Client: How does the starting design sit on its target, a bacterial DUF6504 domain-containing protein?

Target: MTFETIDEPIEVITYFDKKQMKPIRFRWRDRAYRVAAINGIWYDIKGRNREYHFHVATRESGSFELIYDSGDFVWKLGRVCLDD

Starting antibody Fv: VH: EVQLQQSGPELVQPGASVKISCKTSGYSLFGYIIHWVKQSHGKSLEWIGGIQTGSGKTSYKQSFKDKATLTVDKSSSTAYMELNSLTSEDSAVYYCATNALEYWGQGTLVTVSA VL: DILLTQSPAILSVSPGERVSFSCRASQSIKVYLHWFQQRINGSPRLLIEYVSFLTSGIPSRFSGSGSGTDFTLTINSVESEDIADYYCQQDLDEVTTFGSGTKLEIK

Co-folded model of the target and the binder:
């Protein structure tokens, strides 16, 4: 498995499913990536805020770490897996 | 900026095959999906299938599984759709589009002569 | 297969009027509903994704609403450049489908 750190802001369409926030589509460098599965969710404490990490697989093939900052209400792309 | 350039119009005989190209310009470090969409004159859009350019994995609408074959040439950033055993019902404009259908080619007119 | 039914087939309105396009799904597609515009001799153009999110460069007179099975595209004040066919599209799963389309005409 090969990972690359990107650390770029991204646009994310997010759907709230009664009990859970779900990223469903993100846009990175003018391309849309549609989430096929959320393989892991965890959070980290950053100051007085939480930073939520979503490990996702996309329909376009690939694995991505989407990071939500609950303090600023923004998303960024963390790491990407270059398996293909 | 993503652009998709399709091959020009085709006039073909019944029973023949045709291969349409869709060349992608713009930057990509990863594969993406190229979708193909049929539009017969005066009718709605109909999804044919898609191909993941990285893996070559394809998916097809059931009604097109025996009609269309999707391939990709990574070195030229060009996707192809081959339509076999053409009939007049295959006469249409065929589009390629990316990922969530956010970028589209200009369309390729295929006319199957009677 | 998920069927998308659009109504009416033709909308004929005067410039400046408000117009609404209906799309009904044969089963729930949650919010996986998108809208496309196609002008004569043009390629389809993505207007709205996921019910209500306008694509970059789309005028604010366009809006979308709905969820589940019933969805609406609205043009608040129709302009002559809006003469086109409008399609809904769903991608809840791998197999995507388009609606039958609604033609917008301006008197």
């Amino acid at each position: 498995m090969t990972f690359e750190t990107i650390d770029e802001p991204i646009e994310v369409i997010t759907y709230f499913d009664k009990k859970q926030m779900k990223p469903i589509r993100f846009r990175w460098r003018d391309r849309a990536y549609r989430v096929a599965a959320i393989n892991g969710i965890w959070y980290d404490i950053k100051g007085r805020n939480r930073e939520y990490h979503f490990h996702v697989a996309t329909r376009e093939s690939g694995s991505f770490e989407l990071i939500y900052d609950s303090g600023d209400f923004v998303w960024k792309l963390g790491r990407v897996c270059l398996d293909d | 900026e993503v652009q998709l350039q399709q091959s020009g119009p085709e006039l073909v005989q019944p029973g023949a095959s045709v291969k349409i190209s869709c060349k992608t310009s713009g930057y990509s470090l990863f594969g993406y999906i190229i979708h193909w969409v049929k539009q017969s004159h005066g009718k709605s859009l109909e999804w044919i299938g898609g191909i993941q350019t990285g893996s070559g994995k394809t998916s097809y609408k059931q009604s097109f599984k025996d009609k269309a074959t999707l391939t990709v040439d990574k070195s030229s950033s060009t996707a192809y759709m081959e339509l076999n055993s053409l009939t007049s019902e295959d006469s249409a404009v065929y589009y390629c589009a990316t990922n969530a259908l956010e970028y589209w080619g200009q369309g390729t007119l295929v006319t199957v002569s009677a | 297969d998920i069927l998308l039914t659009q109504s009416p087939a033709i909308l004929s309105v005067s410039p400046g009027e408000r117009v609404s396009f209906s799309c009904r799904a044969s089963q729930s597609i949650k919010v996986y509903l998108h809208w496309f515009q196609q002008r004569i001799n043009g390629s389809p153009r993505l207007l709205i994704e996921y019910v209500s999110f306008l694509t970059s460069g789309i005028p604010s007179r366009f809006s979308g609403s709905g969820s589940g099975t019933d969805f609406t595209l609205t043009i608040n004040s129709v302009e002559s450049e809006d003469i086109a066919d409008y399609y809904c599209q769903q991608d809840l799963d791998e197999v995507t489908t388009f609606g039958s389309g609604t033609k917008l005409e301006i008197k």

Consultant: The heavy chain (HC) lies along target Asp30 to Arg34, while the light chain (LC) covers Ile13, Tyr15 and Ile24 and pairs acids with nearby arginines. Numbering is sequential along each chain, and residues without HC or LC belong to the target. All structures and outcomes here are computed, not measured.

Client: HC Phe30 packs on Trp28, Val80 and Leu82, and HC Ala100 on Arg34. Does HC Phe30→Ile + HC Ala100→Arg outperform the start?

Consultant: No, it is predicted to underperform badly, with no reliable pose. An arginine beside Arg34 may be repelled, though either swap could be responsible.

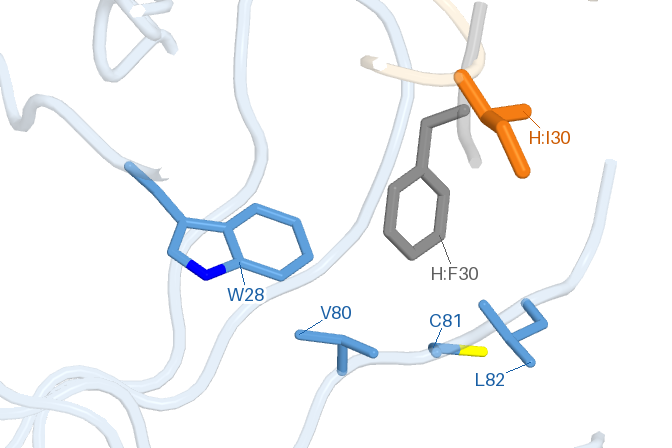
HC Phe30→Ile overlaid on the earlier pose near Trp28, Val80 and Leu82, with the old side chain gray, the new orange and the target blue. Each close-up shows one of several predicted models, with close polar atoms joined by dashes; the description keeps to bonds found in a majority of the models.

Client: Is HC Gly56→Asp + HC Ala100→Thr + LC Lys30→Glu stronger or weaker? Only HC Ala100 has a steady contact.

Consultant: Weaker, by prediction. HC Thr100 grazes Ala32 instead of packing on Arg34, a likely cost. LC Glu30 brushes Tyr15 and Lys22, and HC Asp56 stays clear.

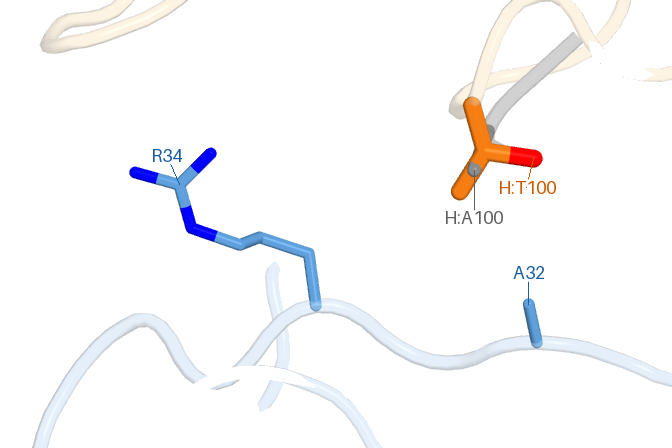
HC Ala100→Thr with Ala32 and Arg34.

Client: HC Asn99 hydrogen-bonds to Ala32 and Arg34, and LC Phe53 packs on Ile13. Where does binding move with HC Asn99→Leu + LC Phe53→Asp?

Consultant: Sharply downward in the model, leaving no trustworthy pose. Leucine's side chain cannot hydrogen-bond, and aspartate probably suits greasy Ile13 poorly.

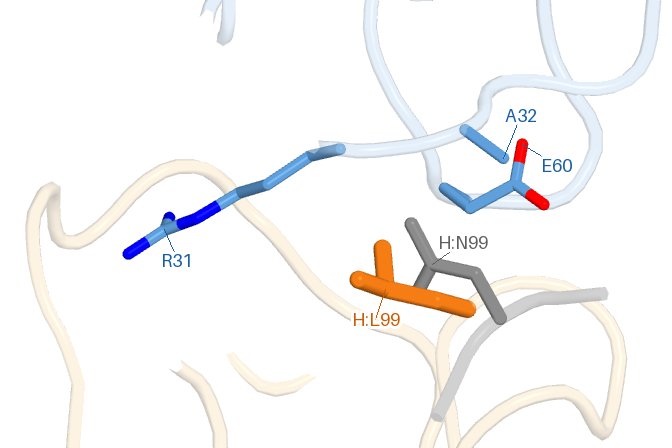
HC Asn99→Leu with Arg31, Ala32 and Glu60.

Client: LC Tyr32 grazes Ile24 and Arg59, and LC Asp93 makes a backbone hydrogen bond with Arg59. Does LC Tyr32→Asn + LC Asp93→Ser diminish binding?

Consultant: Yes, predicted binding falls. LC Asn32 loses touch and LC Ser93 only skims Arg59. Removing an acid near arginine may contribute.

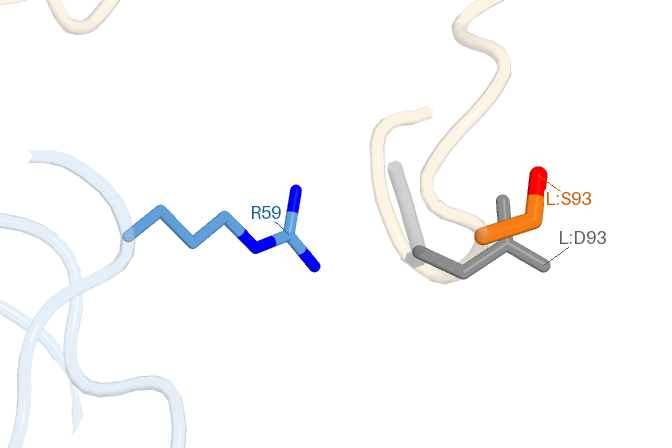
LC Asp93→Ser with Arg59.

Client: HC Gln52 hydrogen-bonds to Arg59's backbone, and HC Ala100 rests on Arg34. Is HC Gln52→Lys + HC Ala100→Leu better or worse?

Consultant: A better predicted binder, and now the working design. HC Leu100 packs on Arg25, Ala32, Tyr33 and Arg34, plausibly filling space alanine leaves empty. HC Lys52 merely brushes Arg59 and Glu60, while HC Glu102 gains a salt bridge to Arg27.

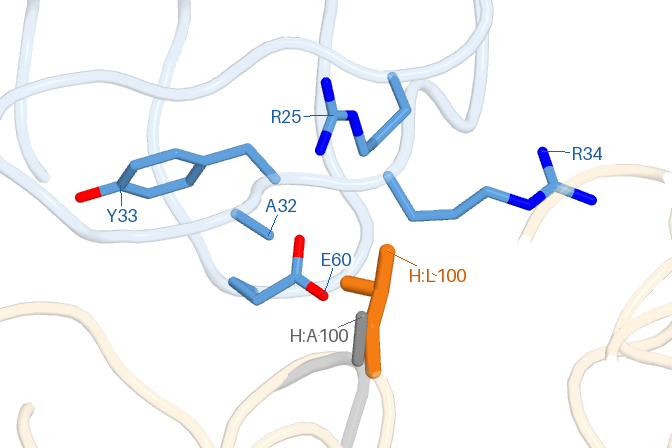
HC Ala100→Leu with Arg25, Ala32, Tyr33 and Arg34.

Client: HC Phe30 now contacts Arg31 and Leu82, HC Gly54 grazes Asp84, and LC Ser52 has no steady partner. Would I regret ordering HC Phe30→Leu + HC Gly54→Arg + LC Ser52→Pro?

Consultant: No, modelled binding improves, so all three carry forward. HC Arg54 packs on Leu82, perhaps taking over from HC Leu30, which only skims Arg31. LC Pro52 stays clear, and individual contributions are unresolved.

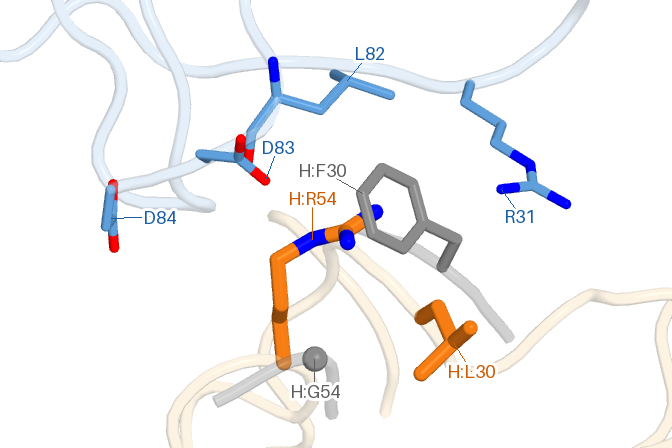
HC Phe30→Leu and HC Gly54→Arg with Arg31, Leu82, Asp83 and Asp84.

Client: HC Tyr32 packs on Arg31, and HC Glu102 pairs with Arg27. Does HC Tyr32→Ser + HC Glu102→Leu outperform the working design?

Consultant: No, it is expected to underperform. HC Ser32 just grazes Glu60, and HC Leu102 grazes Arg27. The lost ring packing and charge pairing probably explain it.

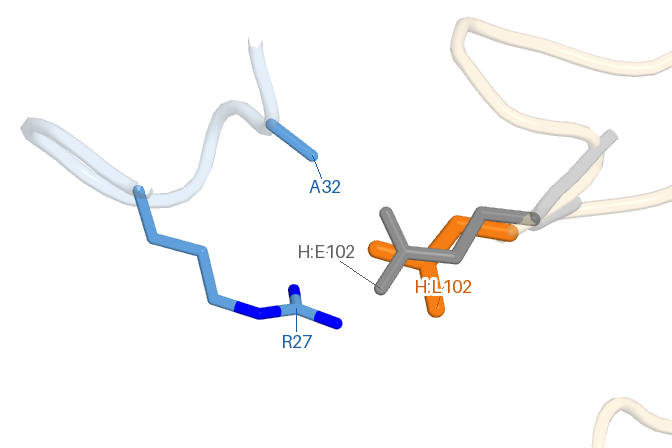
HC Glu102→Leu with Arg27 and Ala32.

Client: HC Lys52 lightly touches Arg59, Ser61 and Asp84. Is HC Tyr32→Gln + HC Lys52→Tyr, also replacing the ring against Arg31, stronger or weaker?

Consultant: Weaker, as computed. HC Tyr52 packs on Arg59 and HC Arg54 trades Leu82 for a salt bridge to Asp84, but HC Gln32 hardly reaches Arg31. Again the missing ring is a suspect.

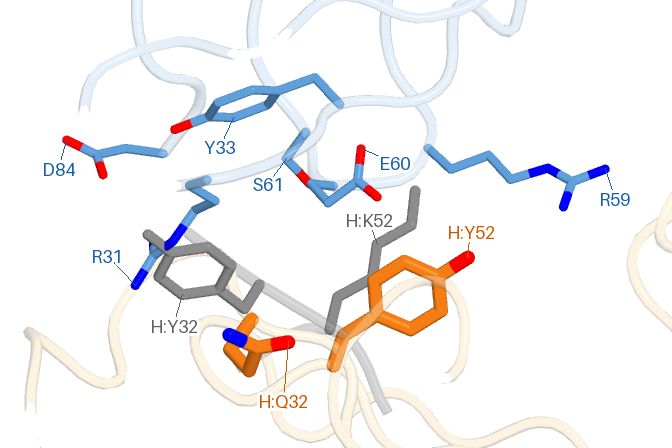
HC Tyr32→Gln and HC Lys52→Tyr with Arg31, Arg59, Ser61 and Asp84.

Client: HC Leu100 sits among Arg25, Ala32, Tyr33 and Arg34, while HC Leu101 lacks steady contact. Which way does HC Leu100→Asp + HC Leu101→Phe move binding?

Consultant: Downward, the prediction says. HC Asp100 only brushes Arg27 and Ala32, HC Phe101 grazes Arg34, and several LC contacts with Arg34 vanish. Despite its arginines, this spot seems to reward packing over charge.

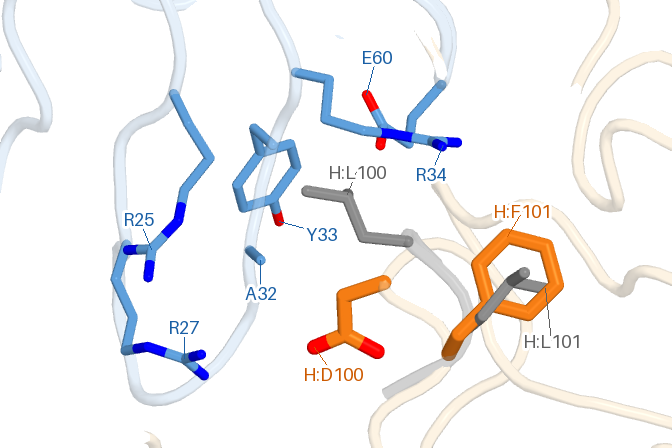
HC Leu100→Asp and HC Leu101→Phe with Arg25, Arg27, Ala32, Tyr33 and Arg34.

Client: HC Ile33 packs on Arg59 and Glu60, and LC Lys30 skims Tyr15. Does HC Ile33→Leu + LC Lys30→Glu diminish binding?

Consultant: No, predicted binding is enhanced, making this the working design. HC Leu33 keeps that packing, and LC Glu30 forms a salt bridge with Lys22. That pairing may help, though the same swap lacks it in the earlier, weaker combination.

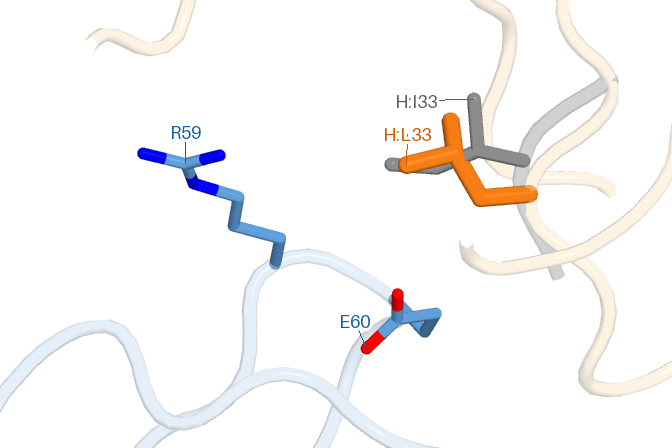
HC Ile33→Leu with Arg59 and Glu60.

Client: HC Gly31 grazes Arg31, Tyr33 and Glu60. LC Tyr32 packs on Ile24 and Arg34, and LC Tyr50 on Ile13, Ile24 and Arg25. Is HC Gly31→Ala + LC Tyr32→Asp + LC Tyr50→Arg better or worse?

Consultant: Far worse by prediction, without a dependable pose. Charges replacing rings over the isoleucines are a likely cause.

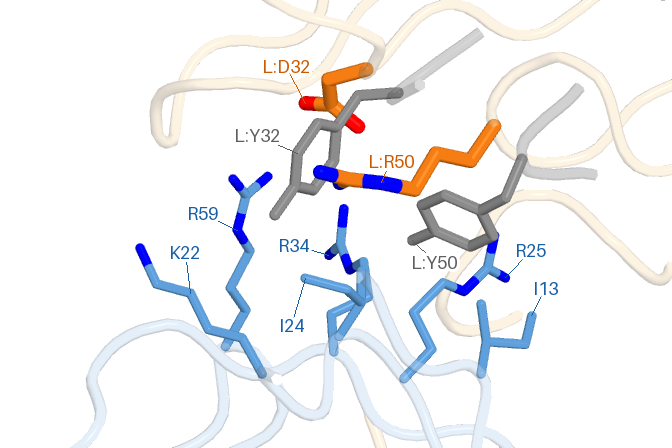
LC Tyr32→Asp and LC Tyr50→Arg with Ile13, Ile24, Arg25 and Arg34.

Client: Would I regret HC Tyr32→Arg + HC Leu100→Tyr + LC Tyr50→His? The old residues pack on Arg31, around Tyr33 and over Ile13, respectively.

Consultant: Probably, as expected binding gets much worse. HC Arg32 still packs on Arg31 but brings like charges together, and LC His50 loses Ile13. HC Tyr100 adds hydrogen bonds to Arg34 and Glu60 yet leaves Arg25 and Ala32, suggesting a poorer fit.

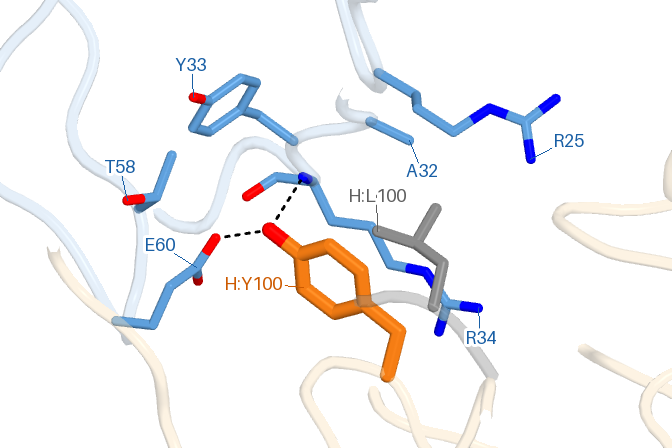
HC Leu100→Tyr with Arg25, Ala32, Tyr33, Arg34 and Glu60.

Client: HC Tyr32 rests on Arg31, and HC Leu33 on Arg59 and Glu60. Does HC Tyr32→Asp + HC Leu33→Gly outperform the working design?

Consultant: No, it falls far behind in the model. HC Asp32 lies against Glu60, acid beside acid, and HC Gly33 loses contact. Neighbouring backbone hydrogen bonds to Arg31 also disappear, so the loop probably loses its footing.

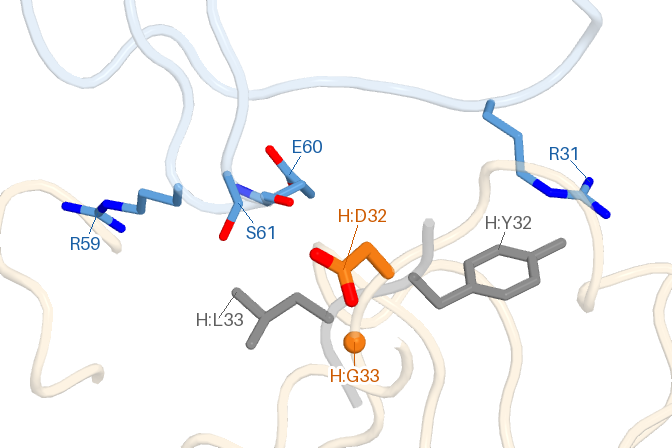
HC Tyr32→Asp and HC Leu33→Gly with Arg31, Arg59 and Glu60.

Client: HC Gly31 skims Arg31, HC Asn99 hydrogen-bonds to Ala32, and framework LC Glu49 pairs with Arg25 and Arg27. Is HC Gly31→Ser + HC Asn99→Gly + LC Glu49→Arg stronger or weaker?

Consultant: Much weaker, as predicted, with no credible pose. The charge reversal likely turns attraction into repulsion, and glycine cannot supply asparagine's side-chain bond.

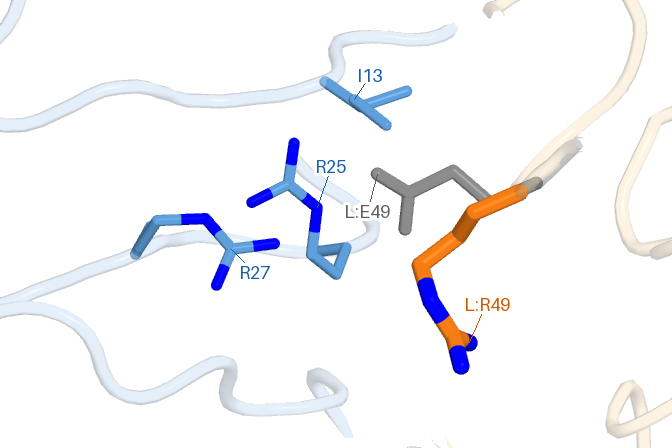
LC Glu49→Arg overlaid on the earlier pose near Ile13, Arg25 and Arg27.

Client: HC Lys57 has no steady partner, and LC Tyr50 covers Ile13, Ile24 and Arg25. Where does HC Lys57→Arg + LC Tyr50→Phe move binding?

Consultant: Nowhere much; the prediction stays about flat, and the working design stands. HC Arg57 grazes Asp84, and LC Phe50 keeps the same packing, suggesting the hydroxyl is dispensable.

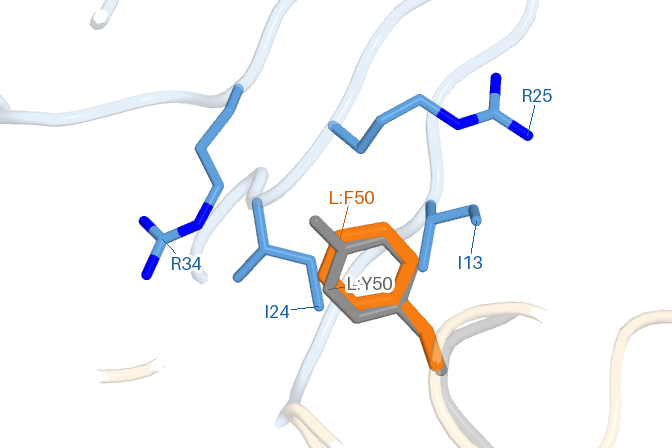
LC Tyr50→Phe with Ile13, Ile24 and Arg25.

Client: Which design is best overall?

Consultant: The one with HC Phe30→Leu + HC Ile33→Leu + HC Gln52→Lys + HC Gly54→Arg + HC Ala100→Leu + LC Lys30→Glu + LC Ser52→Pro. It is predicted to bind far better than the start, with a confidently modelled interface.

Its sequence: VH: EVQLQQSGPELVQPGASVKISCKTSGYSLLGYLIHWVKQSHGKSLEWIGGIKTRSGKTSYKQSFKDKATLTVDKSSSTAYMELNSLTSEDSAVYYCATNLLEYWGQGTLVTVSA VL: DILLTQSPAILSVSPGERVSFSCRASQSIEVYLHWFQQRINGSPRLLIEYVPFLTSGIPSRFSGSGSGTDFTLTINSVESEDIADYYCQQDLDEVTTFGSGTKLEIK

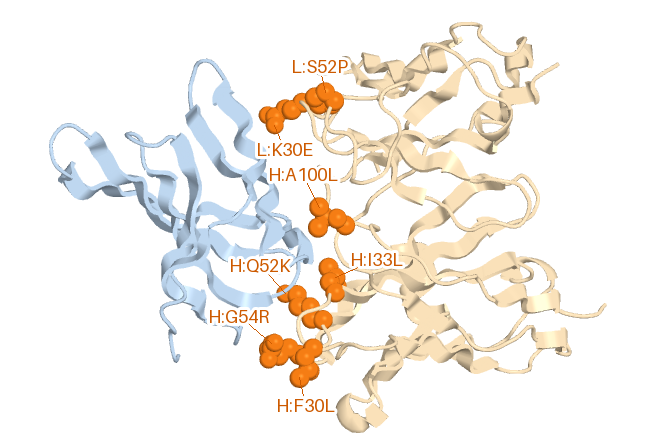
The final complex, with the target pale blue, the binder pale orange and side chains changed from the start as orange spheres.

Client: What does this target want?

Consultant: The predictions favor leucine at HC 100, tyrosine at HC 32 against Arg31, leucine at HC 33 against Arg59 and Glu60, and asparagine at HC 99 for Ala32's backbone. Rings at LC 32, 50 and 53 cover the Ile13 and Ile24 patch.

They also favor complementary charges: LC Glu49 and HC Glu102 at the Arg25 and Arg27 patch, LC Asp91 with Arg34, LC Glu30 with Lys22, and HC Lys52 with Asp84. They disfavor arginines facing target arginines, and small or charged replacements for the packing residues. Since the swaps come in combinations, each single-position preference remains an inference.